Side-chain recognition between a minibinder and a DjlA domain protein

The target was the co-chaperone DjlA N-terminal domain-containing protein from Alphaproteobacteria.

Target sequence: MILKFFTDKKQNSELKEDNNEDTINVIALLIEASSIDDNIEKIEIDKIIEIVCKNFDLNQETAKKYYNEAIIVKENNTSFHNFTSKIHKKYNYSEKLEILEMLWEVILVNKIVDDFESNFMRRISGLLHIKDVDSGLVKNKIKKKLEK

Starting binder sequence: SPPTRKQIRKALRKVFREARKMPEEERRPFYRKYLAGVSPELREQMRAFLKEEGFMPQPPFMQLLDEFREQARQQ

The two are predicted to dock like this:
Amino acid sequence: MILKFFTDKKQNSELKEDNNEDTINVIALLIEASSIDDNIEKIEIDKIIEIVCKNFDLNQETAKKYYNEAIIVKENNTSFHNFTSKIHKKYNYSEKLEILEMLWEVILVNKIVDDFESNFMRRISGLLHIKDVDSGLVKNKIKKKLEK
Amino acid sequence: SPPTRKQIRKALRKVFREARKMPEEERRPFYRKYLAGVSPELREQMRAFLKEEGFMPQPPFMQLLDEFREQARQQ
């Protein structure tokens, strides 16, 4: 899915050779999702690396490099609005739903979803212009996937 | 000293999780009892925090925060 997504739609000069700003923005959003309670655990970091390798077709070394760059992007922004806006401008609706799936996978790795996680995802869905019904379907899809 | 943003989030997360364990009709009285034991200063900090985090617009908890402010003005 994401392999086709990036090879068919987003082409700069070289995806593998350079820091992909768009990928780094998505990783920054994943880090934001994992740190809703101002704390990020190793299991959440490992999950982000796994998601990045799988969805962007990267080896672990490159995924860790992009993760570290995404930390800098997150630290240079006072809120997640800037990199969320760039994601909205870059990706079509179907691609934004896939990003929402990644966000749910991170949130659900180690947490019971309560009002704070729900509020974060509602805000992201709004900023990405995702319909509430589609956001709910994505959540349920990922919950069922992780139960197996 | 005043509570940090992290401490306010932790307190709110705890009270919301406790409320979810009870039937919906019991949640507003539960929140009211909780907030009655919280200082006016902490109520304002909680209110500001929830607005900054984009909660809502109208959860029962926020409505009660507004009621306690209005009640204090009448005294």

All structures and effects on binding described here were predicted by computer, and none was measured in a laboratory.

The first candidate carried Phe55Tyr and ranked worse than the starting design, which served as the reference. Phe55, in a binder loop, had packed against the target's Asp115, Phe116 and Asn119, whereas the tyrosine variant could not be placed reliably. Tyrosine adds only a hydroxyl, which suggests that this site had little room for a polar ring tip.

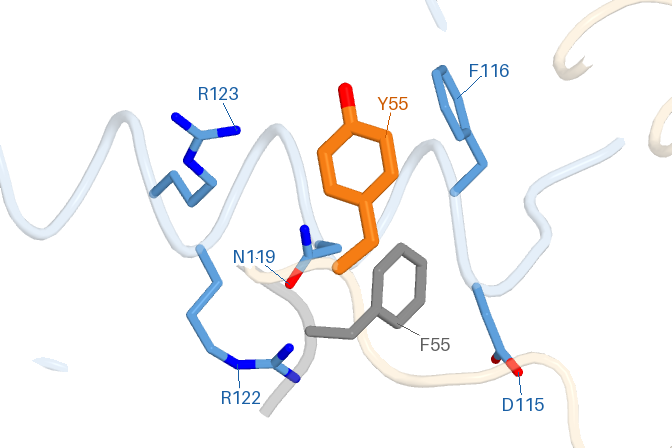
Phe55Tyr near target Asp115, Phe116 and Asn119, with the old side chain in gray, the new one in orange and target residues in blue. These views use one predicted model apiece and draw its polar contacts as dashes; some don't hold up in repeat predictions, and the text doesn't count them.

Arg17Val was predicted to impair binding. In the binder's first helix, Arg17 had lain against target Asp114 and formed a salt bridge with it. Valine is short and uncharged, and the loss of that pairing may explain why no dependable complex emerged.

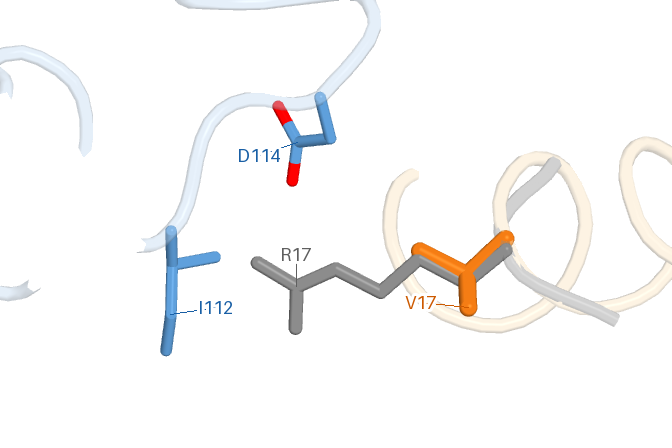
Arg17Val with target Ile112 and Asp114.

With Phe55Ser, predicted affinity was lower. Serine could hardly cover the surface that the ring had occupied on target Asp115, Phe116 and Asn119, and the binder's position became uncertain. Together with the tyrosine result, this pointed to a need for a large, wholly nonpolar side chain.

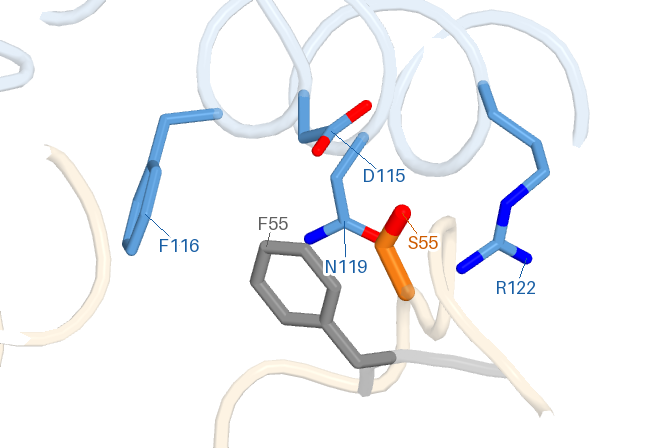
Phe55Ser, overlaid on the earlier design's pose, with target Asp115, Phe116 and Asn119.

Glu53Tyr ranked worse and gave no trustworthy arrangement of the two chains. Glu53, in the binder's third helix, had made backbone hydrogen bonds to target Asn119 and Arg123. Tyrosine has the same backbone, so those contacts alone did not explain the result; its bulk or the loss of negative charge near an arginine may have mattered.

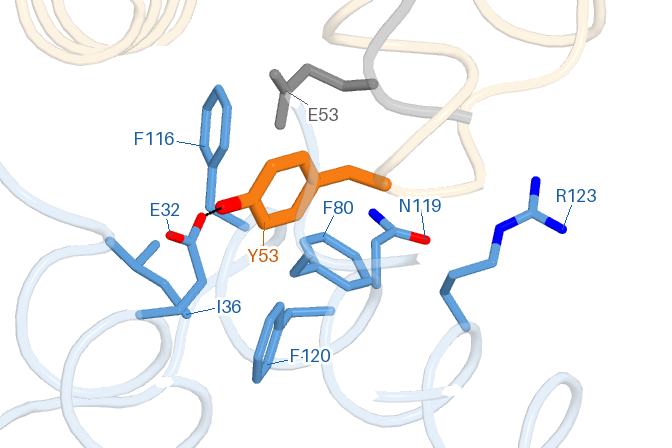
Glu53Tyr among target residues including Phe116, Asn119 and Arg123.

Under Arg9Asn, the modelled interface deteriorated. From the first helix, Arg9 had hydrogen-bonded to the backbone of target Ile36, formed a salt bridge with Asp38 and rested on Phe116. Asparagine probably lacked the reach and charge to serve all these roles, and the variant found no well-defined position.

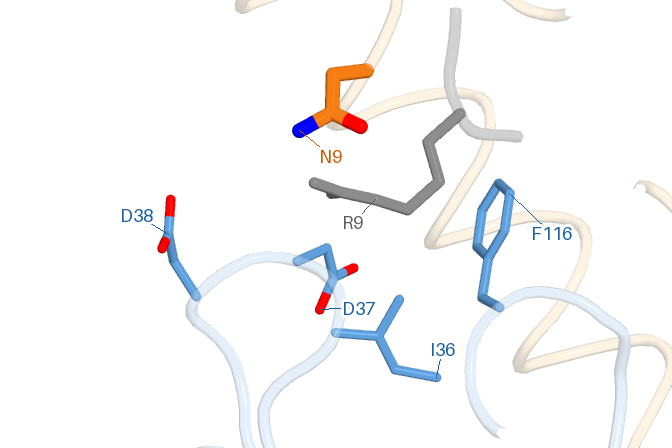
Arg9Asn with target Ile36, Asp37, Asp38 and Phe116.

Phe49Leu was predicted to weaken binding. Phe49, in the third helix, had packed against target Phe116, but with leucine the docking was uncertain. Since leucine is also hydrophobic, the size or flat face of the ring seemed to be what counted.

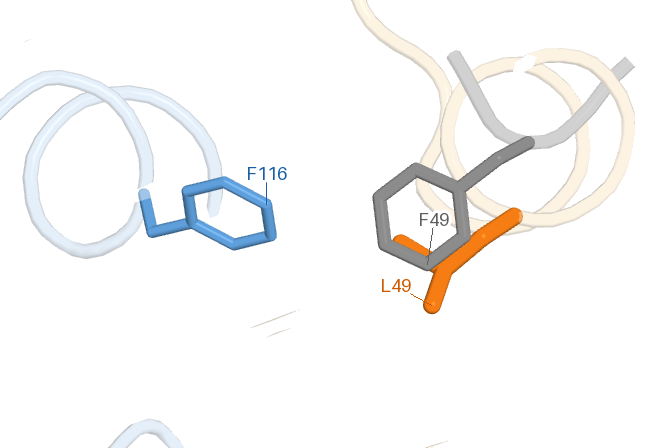
Phe49Leu beside target Phe116.

Arg9Glu lowered predicted affinity and left the complex poorly defined. It put a negative charge where arginine had paired with target Asp38, and glutamate cannot donate a side-chain hydrogen bond to the backbone of target Ile36. Repulsion was plausible, although neutral asparagine had also ranked worse, making the loss of arginine the simpler explanation.

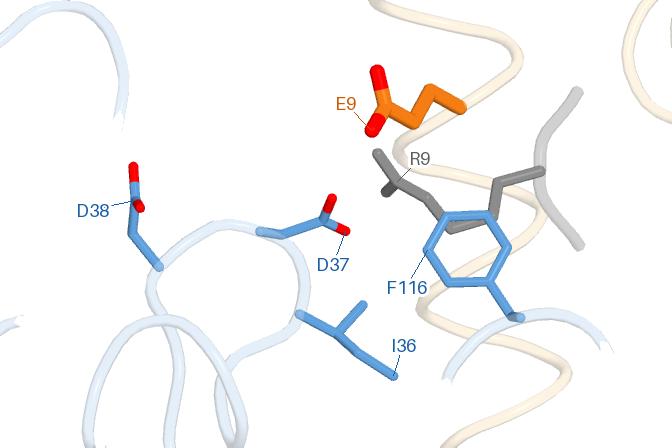
Arg9Glu with target Ile36, Asp37, Asp38 and Phe116.

The candidate with Phe16Arg ranked worse. Phe16, in the first helix, had packed on target Asp115 and Phe116, and no convincing binding mode was found with arginine. Even beside an aspartate, a positive charge was apparently a poor exchange for aromatic packing.

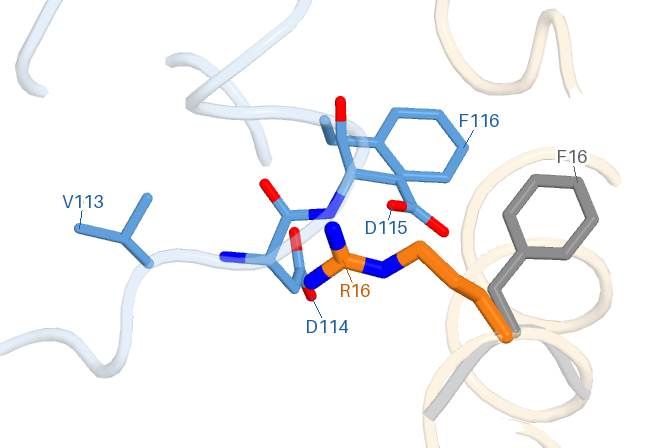
Phe16Arg, overlaid on the earlier design's pose, with target Asp114, Asp115 and Phe116.

Arg17Asp was predicted to impair binding, and the binder's placement was again unreliable. The mutation replaced the salt-bridge partner of target Asp114 with a like charge. As with valine, the missing long, positive side chain was the likely cause. The starting design remained the reference.

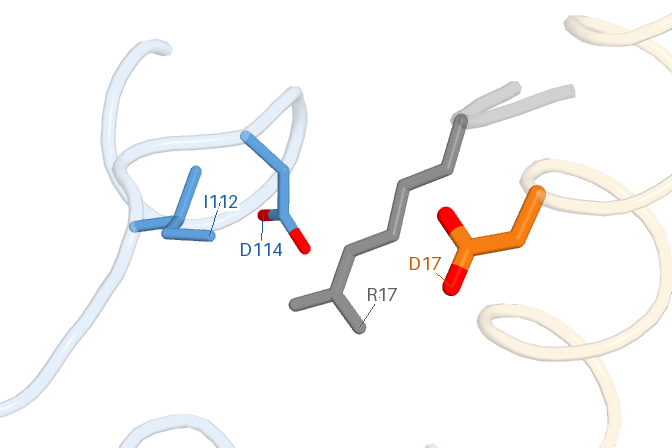
Arg17Asp with target Ile112 and Asp114.

With Arg20Leu, the modelled interface improved greatly. Arg20, in the first helix, had formed a salt bridge with target Asp115. Leucine instead packed against target Asp114, as did the binder's Phe16. An exposed salt bridge competes with water and may contribute little, and a compact nonpolar side chain perhaps let the helix sit more snugly. This candidate became the reference.

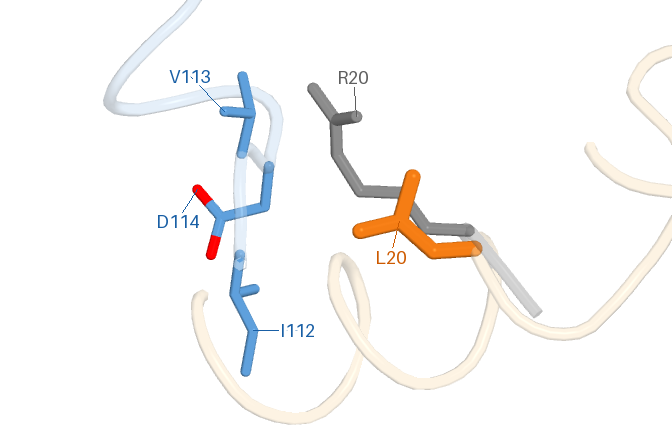
Arg20Leu near target Ile112, Val113 and Asp114, with the old binder overlaid on the new pose.

Arg17Phe, made on this new reference, ranked far worse. Arg17 had been packing on target Ile112 and Asp114 while keeping its salt bridge to the latter. Phenylalanine offered bulk without charge and yielded no credible complex. Small, acidic and aromatic replacements had now all fared worse, supporting the inference that this salt bridge mattered.

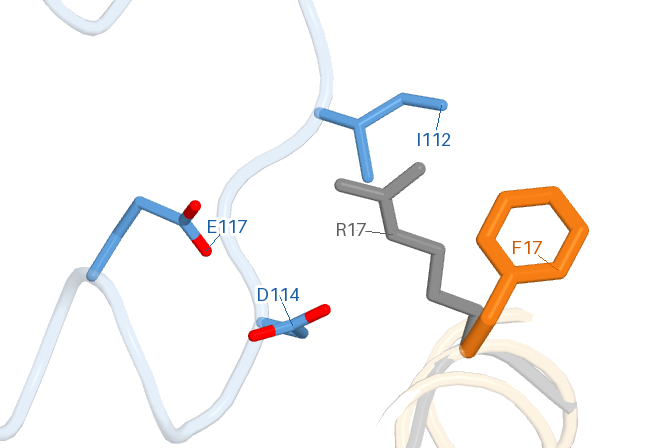
Arg17Phe, overlaid on the earlier design's pose, with target Ile112, Asp114 and Glu117.

For Met56Asn, predicted affinity was much lower. Met56, in the loop after the third helix, had packed on target Arg122, whereas asparagine held no consistent contact and the binder shifted. Its Arg5 and Lys6 came near the like charges of target Arg123 and Lys74, respectively. Its Arg9 gained packing on target Ile36 but lost the salt bridge to Asp38, and its Arg13 and Phe16 no longer packed on target Asp114. These changes probably accounted for the decline, though why asparagine caused the shift was unclear.

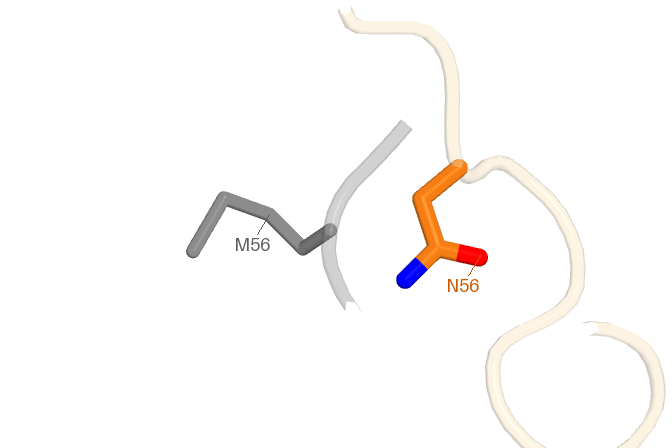
Met56Asn, with the old binder overlaid on the new pose and no target residue close enough to be drawn.

Arg13Tyr was predicted to impair binding severely. In the first helix, Arg13 had formed salt bridges with target Asp37, Asp114 and Glu117 and packed on Asp114 and Phe116. Tyrosine might supply packing but could not offset this cluster of negative charge, a likely reason that the variant had no secure placement.

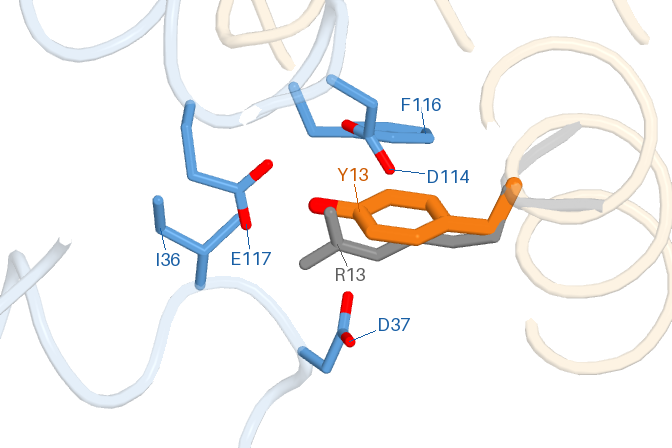
Arg13Tyr, overlaid on the earlier design's pose, with target Asp37, Asp114, Phe116 and Glu117.

Met56Ser ranked better. Where methionine had packed on target Arg122, serine only grazed Asn119 and Arg122, while the binder's Leu50 gained contact with target Phe116. The methionine packing was therefore dispensable, and its loss alone could not explain the asparagine result. A smaller residue may have let the loop and neighboring helix settle closer. The reference now carried Arg20Leu and Met56Ser.

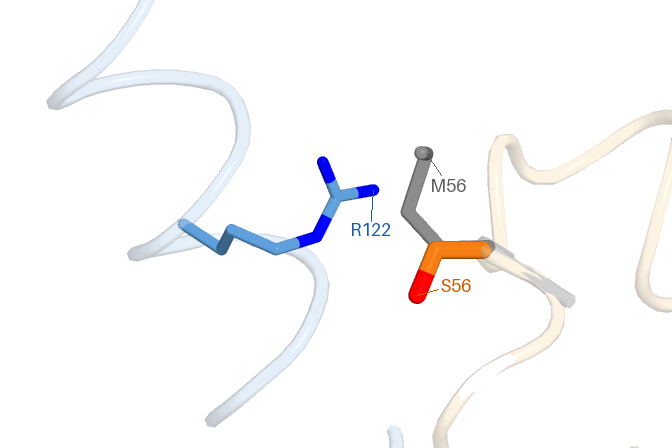
Met56Ser beside target Arg122.

With Phe49Ile, the modelled interface deteriorated sharply. Isoleucine did not maintain the ring's contact with target Phe116. The binder's Lys6 and Arg13 gained packing on target Asp38 and Ile36, respectively, but its Arg9 lost the salt bridge to Asp38 and its Phe16 lost contact with Asp114. As with leucine, an aliphatic side chain seemed unable to stand in for the aromatic ring.

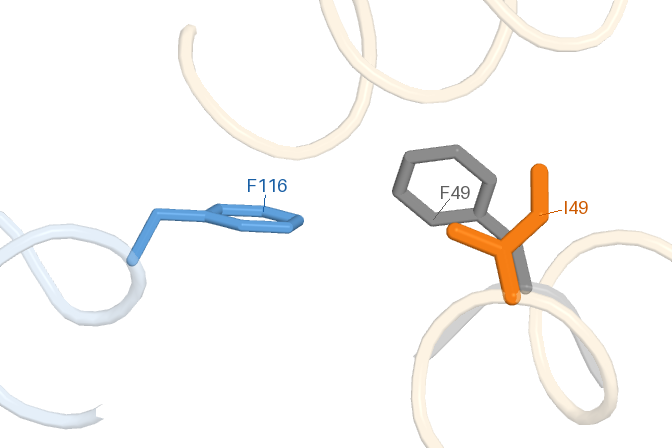
Phe49Ile beside target Phe116.

Ser56Asp gave a much lower predicted affinity. Serine had made only glancing contact with target Asn119 and Arg122. Aspartate might have paired with that arginine, yet no reliable complex formed in the prediction. Aspartate and asparagine have similar shapes and may both have disturbed the loop, but the contacts did not establish this.

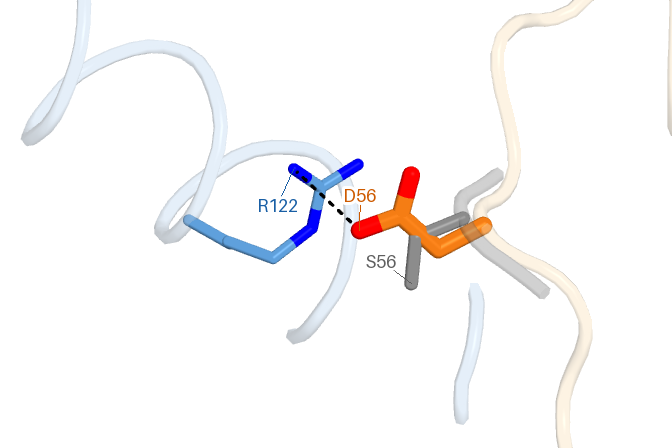
Ser56Asp beside target Arg122.

Phe16Gly ranked far worse, leaving the binder's position in doubt. In the reference, the ring had packed across target Asp114, Asp115 and Phe116. Glycine removed that surface and also tends to destabilize helices. Considered with the arginine variant, it suggested that the ring itself was needed.

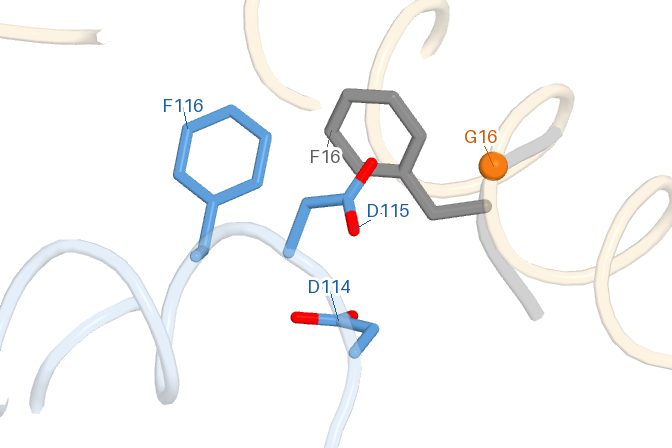
Phe16Gly with target Asp114, Asp115 and Phe116.

Pro59His was predicted to improve binding. Pro59, in a binder loop, had only brushed target Asp115, whereas histidine formed a hydrogen bond with it. The binder's Phe16 lost its packing on target Asp114, but the new bond plausibly outweighed this, giving a polar partner to the aspartate that Arg20 had once engaged. The mutation was kept.

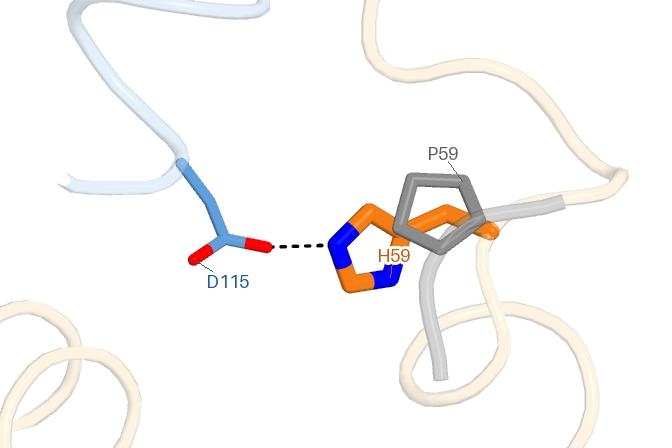
Pro59His beside target Asp115.

The best design overall thus combined Arg20Leu, Met56Ser and Pro59His. It ranked far better than the starting design, and its interface was predicted with confidence.

Final binder sequence: SPPTRKQIRKALRKVFREALKMPEEERRPFYRKYLAGVSPELREQMRAFLKEEGFSPQHPFMQLLDEFREQARQQ

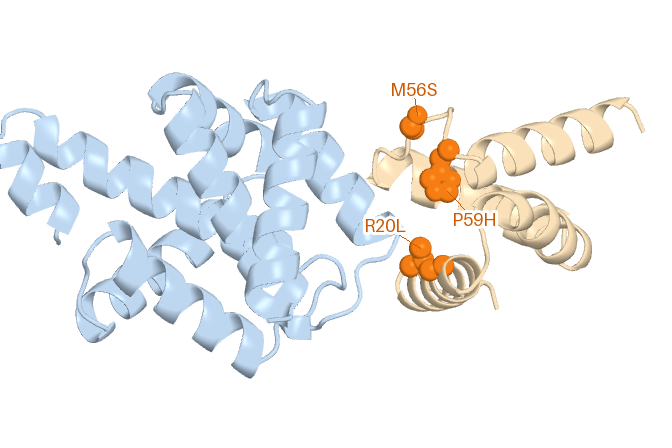
The whole final complex, with the target in pale blue, the binder in pale orange and the side chains that differ from the start as orange spheres.

The predictions favored a binder that surrounded target Phe116 with nonpolar side chains. Binder Phe16, Phe49 and Phe55 all packed there, and every replacement tried for them ranked worse, even the conservative ones. Binder Leu12 and Leu50 also touched this ring, although neither was varied.

Around that center, the predictions favored long, positive side chains facing the target's acids: binder Arg9 for Asp38, Arg13 for Asp37, Asp114 and Glu117, and Arg17 for Asp114. Charge was not preferred everywhere, since leucine at binder position 20, packed against target Asp114, ranked far above arginine. Target Asp115 was well served by a hydrogen bond from binder His59.

At the other edge, binder Glu53 made backbone hydrogen bonds to target Asn119 and Arg123, and binder Gly54 made one to Arg122. Serine was the favored residue among those tried at nearby position 56. The changes to avoid, according to the predictions, were altering the binder's rings at positions 16, 49 and 55, removing its arginines at 9, 13 and 17, placing tyrosine at 53, and placing asparagine or aspartate at 56.